The target is the Transposase IS200-like domain-containing protein, from Bacteria, and the binder is a minibinder of 70 residues.

Target sequence: MDQNPLNQYRKLFHTVYDCRYHVVFVPKYRFRILEGEIASCIQEKFRQICEWKEVNLIEGKVRTDHVHLYLSVPPKYSISDVLKWLKGDSSVQVFRRFPEIKKRYWGQHFWARGYFVSTVGITDEIIRAYIKHQEQQELLEEELDKQQRLWK

Starting binder: ERLYTIEEMVKLFKKKGFKKISPEELSKIIKKLIKNLKFNDGSDVALGIFTRDQVAMIYYSLKYLWEIAQ

Modelled complex:
Amino acid sequence: MDQNPLNQYRKLFHTVYDCRYHVVFVPKYRFRILEGEIASCIQEKFRQICEWKEVNLIEGKVRTDHVHLYLSVPPKYSISDVLKWLKGDSSVQVFRRFPEIKKRYWGQHFWARGYFVSTVGITDEIIRAYIKHQEQQELLEEELDKQQRLWK
Amino acid sequence: ERLYTIEEMVKLFKKKGFKKISPEELSKIIKKLIKNLKFNDGSDVALGIFTRDQVAMIYYSLKYLWEIAQ
Repeated sequence: MDQNPLNQYRKLFHTVYDCRYHVVFVPKYRFRILEGEIASCIQEKFRQICEWKEVNLIEGKVRTDHVHLYLSVPPKYSISDVLKWLKGDSSVQVFRRFPEIKKRYWGQHFWARGYFVSTVGITDEIIRAYIKHQEQQELLEEELDKQQRLWK
Repeated sequence: ERLYTIEEMVKLFKKKGFKKISPEELSKIIKKLIKNLKFNDGSDVALGIFTRDQVAMIYYSLKYLWEIAQ
């Protein structure tokens, strides 16, 4: 997926504030529930909120038991404000459209409390540490085991 | 509710696919990643123990960071 449409307004602000975030959050109980119409409902709600708040949803993956988003957030909002809207409004919409899901949650919140958030710089540091460790390493038959497929 | 220490996360993550990395290095990486966990209000998670949902957030974040490095 191409990142960043050509947007001169955002390029003008890039040198002052680069507000890009990788975000992960999960459904409460980590049920494998983010599928089919439920996943579509959530994805559409995320797109609507991001359009309304002028947040650029650069990449969004809704997997069966977690959400990963890559966002560019206008400087006027904190990432916590954005996530309050994304998690809050999508939770309301899911329970409204799928009342049977609300029953399975015993009236509890759809999303687990909290989230993981990182910037690109932190990502590079972690990746470099991991790659360095691999090279120190083990010549590994694990690569053959990966080809044979294994436990999740 | 079951709570996890960093050591328990290391063992769990190695079972789930980080087998090549030593427990010591995985622990260092996890310690860096827990600084990125937030409560809903954006405040830092300051505990040395974690809920299952927090563990999952760290796991999937690490998994995606690893995939990006490929």

Everything said here about structures and their effects is computed by a structure prediction model, not measured, and real binding may differ.

The first variant carries D53->N + S61->A, two edits on the binder's third helix. It is a better predicted binder than the starting design, so both edits are kept and it becomes the parent. Before the change, D53 sits against the target's V26 and A112. N53 keeps both neighbors, and its side chain gains a hydrogen bond to the backbone of the target's K28. At position 61, serine and alanine both rest against the target's F116, so the contact there is the same with or without the hydroxyl. The new hydrogen bond may account for the gain, but the edits came together and their shares can't be separated.

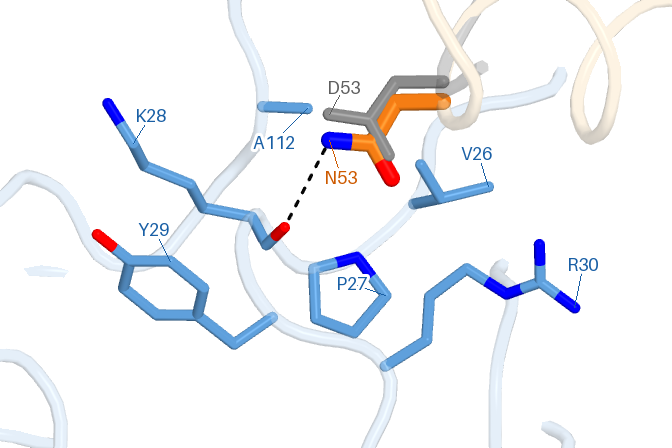
Close-up of D53->N, with the old side chain in gray, the new one in orange and the target's V26, P27, K28, Y29, R30 and A112 in blue. Each close-up shows one of several predicted models, with close polar atoms joined by dashes; some don't hold up in repeat predictions, and the text doesn't count them.

Next comes Y64->E, further along the same helix. The variant is predicted to destabilize the complex by a large margin, and the parent stays. In the parent, Y64 lies against the target's H22 and H68 and hydrogen bonds to H22. E64 still touches H68 and finds new polar partners: salt bridges with the target's K61 and R63, and a hydrogen bond to H66. It loses H22 altogether, and elsewhere the binder's I58 lets go of F116. A likely reading is that glutamate, with no aromatic ring, can't replace the broad contact tyrosine makes with the two histidines, even with two charge pairs in return.

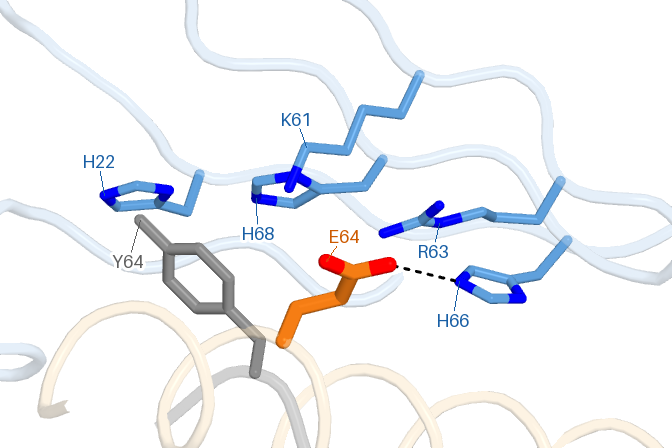
Close-up of Y64->E with the target's H22, K61, R63, H66 and H68.

The following variant joins L62->I + I68->M, both near the end of the third helix. It is a poorer predicted binder than the parent, and neither edit is kept. Residue 62 has no steady contact with the target as leucine or as isoleucine. I68 only grazes the target's R128, while the longer M68 reaches H22 and Y70. The binder also shifts in its predicted position. N40 loses its contact with R113 and its hydrogen bond to the backbone of G114, and I58 loses F116. The new methionine contacts may simply not repay those losses, though it is unclear which edit causes the shift.

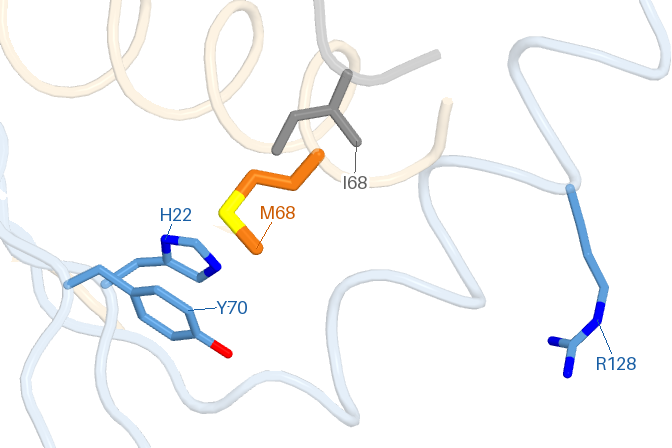
Close-up of I68->M with the target's H22, Y70 and R128.

L37->F changes a loop residue just after the second helix. This variant is a far poorer predicted binder, so the parent is unchanged. L37 rests against the target's F116. F37 keeps that contact and adds one with Y115, which looks like a gain on paper, yet the neighboring N40 loses its contact with R113. Phenylalanine is bulkier than leucine, and the extra size may be poorly accommodated here.

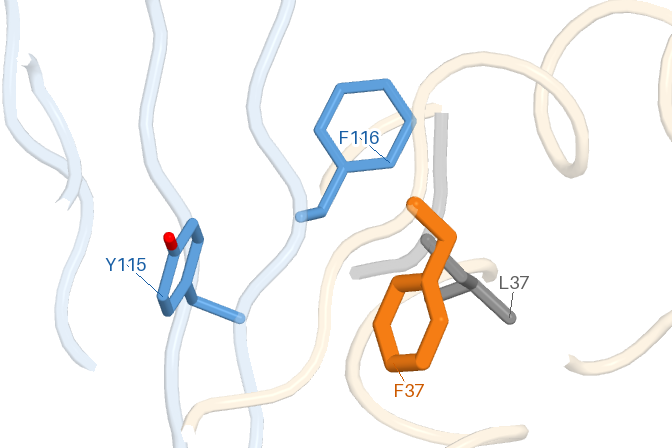
Close-up of L37->F with the target's Y115 and F116.

Y60->L + A69->S alters two positions on the third helix. The pair is predicted to destabilize the complex strongly, and the parent remains in place. Y60 hydrogen bonds to the target's D65 and also lies against D65 and H66, while A69 sits against I131. For the variant, the model doesn't settle on a reliable placement, so no new contacts can be read at either position. Leucine has no hydroxyl with which to keep the bond to D65, which may be part of the problem, but the serine could contribute too.

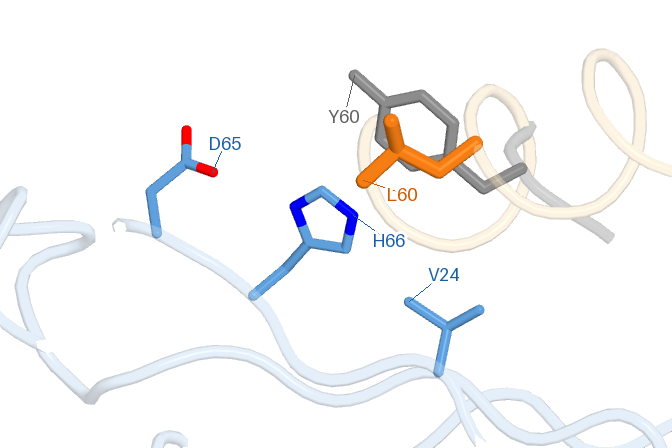
Close-up of Y60->L with the target's V24, D65 and H66.

L37->I returns to the loop position, this time with a side chain of the same size and greasiness as leucine but a different branching. The outcome is again a much poorer predicted binder than the parent, and the edit is dropped. I37 still touches F116, so the direct contact survives. The binder shifts, however: K38 leaves V117, N40 gives up its hydrogen bond to K87, and I58 leaves F116. Since both phenylalanine and isoleucine keep F116 and still do badly, the position seems sensitive to side-chain shape, not just to greasiness.

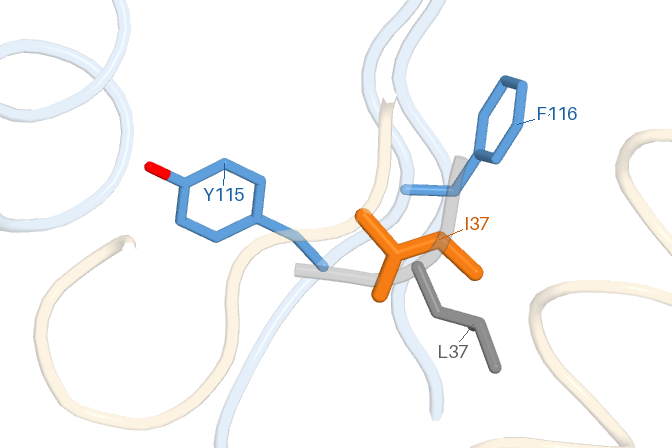
Close-up of L37->I with the target's Y115 and F116.

E25->F + L65->M pairs an edit on the second helix with one on the third. The variant is predicted to bind far less well than the parent, which carries on unchanged. E25 lies beside the target's Q134, whereas F25 reaches A129, Y130 and H133. L65 touches I127, and M65 adds F116, T123 and I126 to that. F18 and K20 gain contacts as well, with Y130 and Q137, and K20's backbone hydrogen bonds to H133. Against this, the binder shifts, N36 loses F116, and N40 loses its hydrogen bonds to K87 and to the backbone of G114. More greasy contact clearly doesn't guarantee a better prediction, and the contacts don't show which edit is to blame.

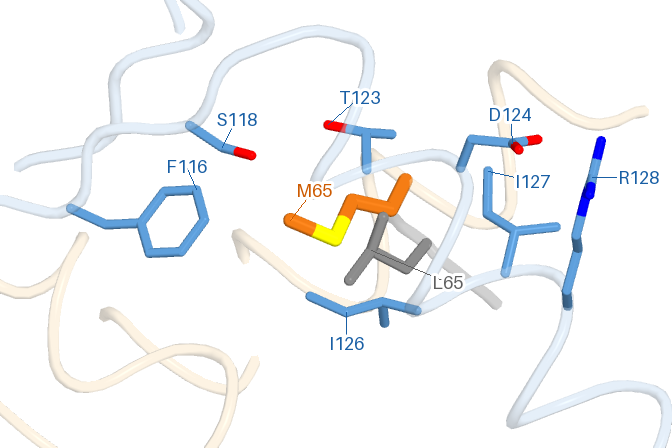
Close-up of L65->M with the target's F116, S118, T123, D124, I126, I127 and R128.

Y60->L + Y64->N replaces two tyrosines at once. It is a far poorer predicted binder, and the parent keeps both tyrosines. L60 trades the hydrogen bond to D65 for contact with V24, while holding on to H66. N64 keeps the hydrogen bond to H22 and the contact with H68, but no longer lies against H22. As the binder shifts, M57 gains V24 and L65 gains H22, while I58 loses F116. The smaller, non-aromatic side chains probably cover this histidine-rich patch less well, though the two edits can't be weighed separately.

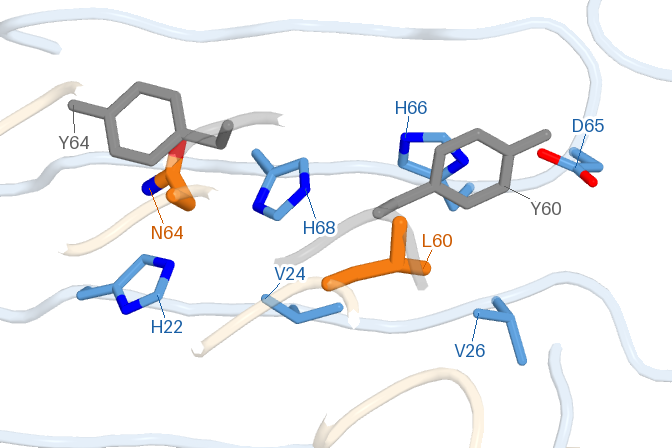
Close-up of Y60->L + Y64->N with the target's H22, V24, V26, D65, H66 and H68.

L33->M sits on the second helix. The variant is predicted to bind about as well as the parent, so the parent is retained. L33 rests against F116, and M33 keeps that contact while adding I122. The binder shifts a little more widely too, bringing I21 to H133, K32 to E125, and a hydrogen bond from Y64 to E59. None of these additions shows up as a clear gain. Leucine and methionine are both greasy and similar in size, which fits the near-even result.

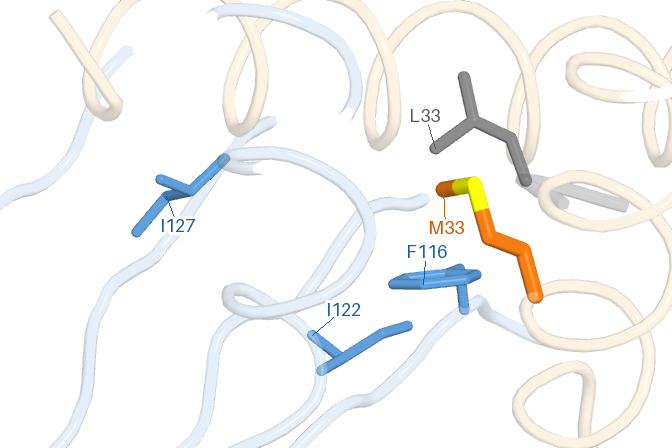
Close-up of L33->M with the target's F116, I122 and I127.

W66->R puts a positive charge near the end of the third helix. Its predicted binding is essentially level with the parent's, and the edit isn't carried forward. W66 lies against the target's I131. R66 keeps that contact and forms a salt bridge with E142, and the binder's E67 forms another with K61. The charge pairs may roughly offset the loss of the large aromatic ring.

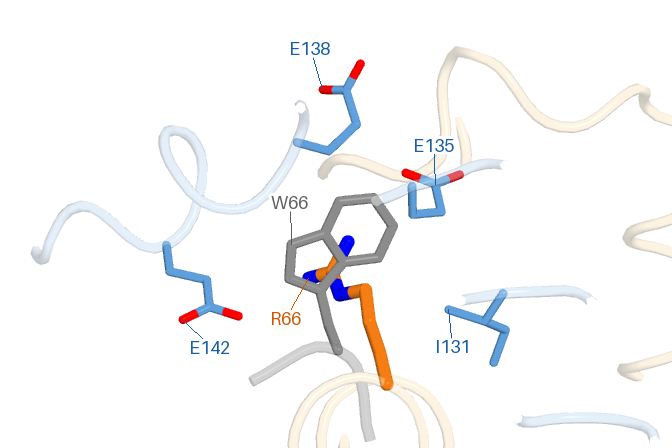
Close-up of W66->R with the target's I131, E135, E138 and E142.

E25->V swaps a charged residue on the second helix for a small greasy one. The prediction barely moves, and the parent stays as it is. Both E25 and V25 sit against Q134, and I29 gains contact with I127. More surprisingly, N40 loses all its listed contacts: the hydrogen bonds to K87 and to the backbone of G114, and its contact with R113. The contacts don't explain why that costs so little here.

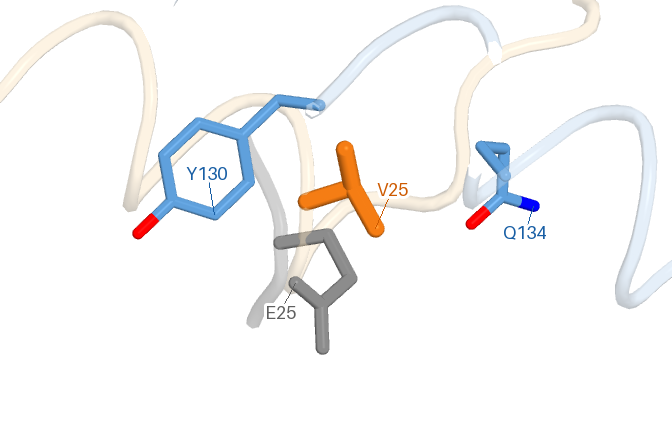
Close-up of E25->V with the target's Y130 and Q134.

N36->I replaces a polar residue at the end of the second helix with a greasy one. The variant is predicted to destabilize the complex severely, and N36 stays. In the parent, N36 lies against F116 and V117, and its backbone hydrogen bonds to the backbone of V117. With isoleucine the model gives no dependable placement, so there are no new contacts to compare. Any residue but proline could in principle make that backbone bond, so the contacts alone don't explain the drop.

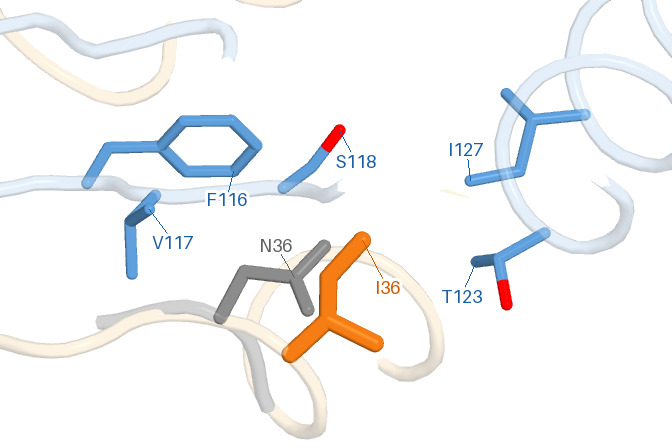
Close-up of N36->I, with the variant laid onto the earlier design's pose, and the target's F116, V117, S118, T123 and I127.

L37->F + W66->K combines the loop phenylalanine with a lysine on the third helix. The variant is a much poorer predicted binder than the parent, and neither edit is adopted. F37 touches Y115 and F116, as it does alone. K66 stays against I131 and gains a salt bridge with E135. F39 also reaches G114 and M57 reaches F25, while N40 loses R113 and I58 loses F116. L37->F was already strongly unfavorable by itself, so this result says little about the lysine, except that its salt bridge doesn't rescue the design.

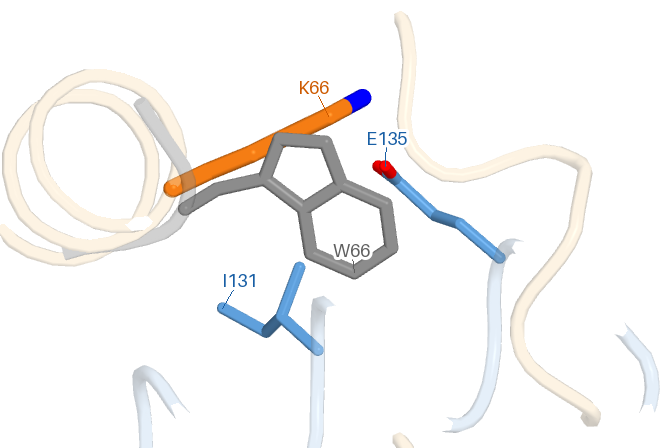
Close-up of W66->K with the target's I131 and E135.

D41->A + L62->N touches one loop position and one on the third helix. This variant falls far below the parent in predicted binding, and the parent is kept. Neither residue is a major contact: D41 only skirts S80, A41 only skirts R113, and L62 has no steady partner, while N62 lightly meets F116 and Y130. The larger change is elsewhere. The binder shifts, A61 gains V24, and N36 loses F116 and V117 along with its backbone hydrogen bond. That lost anchor may explain much of the drop, but not which edit set it off.

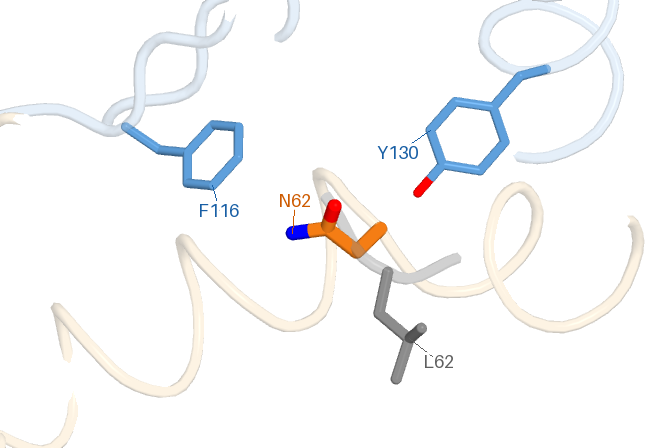
Close-up of L62->N, with the old binder laid onto the new pose, and the target's F116 and Y130.

N40->D changes a loop residue from neutral to negatively charged. It is a better predicted binder than the parent, so it becomes the new parent, now carrying D53->N, S61->A and N40->D. N40 hydrogen bonds to K87 and to the backbone of G114, and lies against R113. D40 keeps R113 and the G114 bond, and its link to K87 becomes a salt bridge. The binder shifts slightly, with I21 meeting H133, I29 meeting A129 and K32 meeting E125. A negative charge between a lysine and an arginine is a plausible source of the gain.

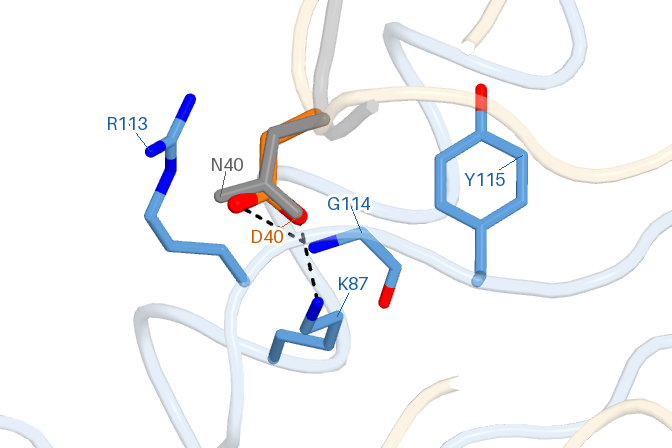
Close-up of N40->D with the target's K87, R113, G114 and Y115.

D40->V tests the same loop position with a greasy side chain. The variant is predicted to destabilize the complex by a wide margin, and D40 stays. V40 still rests against R113, but the salt bridge with K87 and the hydrogen bond to the backbone of G114 are gone. I21 also loses H133, and I58 loses F116. Valine has neither charge nor polar groups to offer, which probably matters beside two positively charged residues.

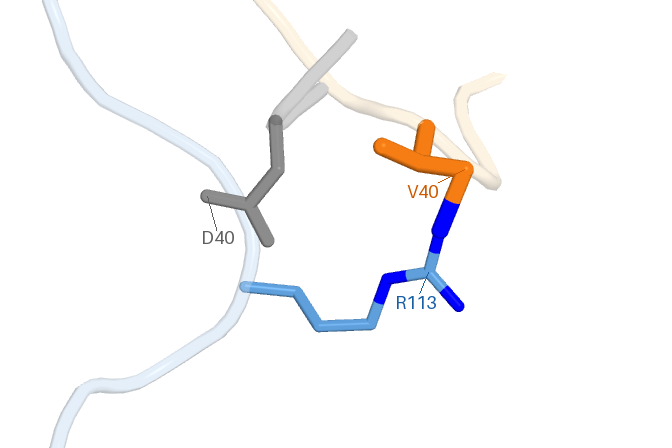
Close-up of D40->V, with the old binder laid onto the new pose, and the target's R113.

The best design overall is therefore the parent with D53->N, S61->A and N40->D, which is predicted to bind far better than the starting design.

Final binder: ERLYTIEEMVKLFKKKGFKKISPEELSKIIKKLIKNLKFDDGSDVALGIFTRNQVAMIYYALKYLWEIAQ

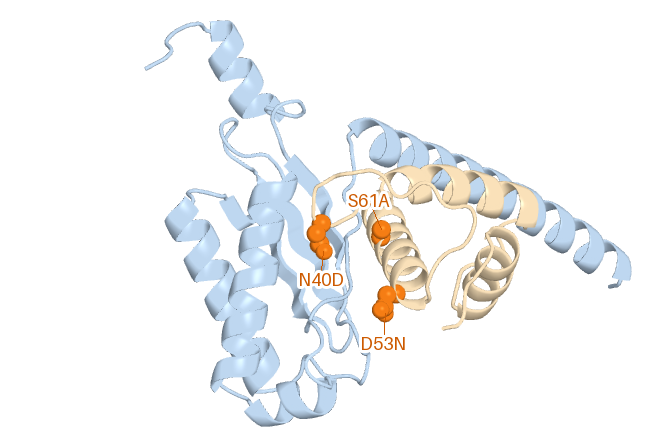
The whole final complex, with the target in pale blue, the binder in pale orange and the side chains that differ from the start as orange spheres.

What the predictions favor for this target is a binder that matches each patch with a specific kind of side chain. Near the target's K87 and R113, position 40 does best with an acid: aspartate improves on asparagine, and valine fares badly. At position 53, asparagine can hydrogen bond to the backbone of K28, though its benefit was seen only alongside S61->A.

Around H22, D65, H66 and H68, the predictions favor tyrosine at 60 and 64. Glutamate at 64 is strongly unfavorable by itself. Leucine at 60 did badly both times, but always with a second edit, so its own cost is less certain. Against F116, leucine at 37 is hard to replace, since neither phenylalanine nor isoleucine will do. Asparagine at 36 is also worth keeping, because isoleucine there costs the model its confident placement.

Other positions are more forgiving. Methionine at 33, valine at 25 and arginine at 66 each leave the prediction about where it was. Phenylalanine at 25 and lysine at 66 were tried only in poor combinations, so they remain open questions. Changes at 62 also came only in pairs, both unfavorable, which is a reason for caution even though that residue has no steady contact with the target.

The main thing to avoid is judging an edit by its new contacts alone. Several variants gain salt bridges or greasy neighbors and are still predicted to bind much less well, often as established contacts around F116, R113 or G114 slip away.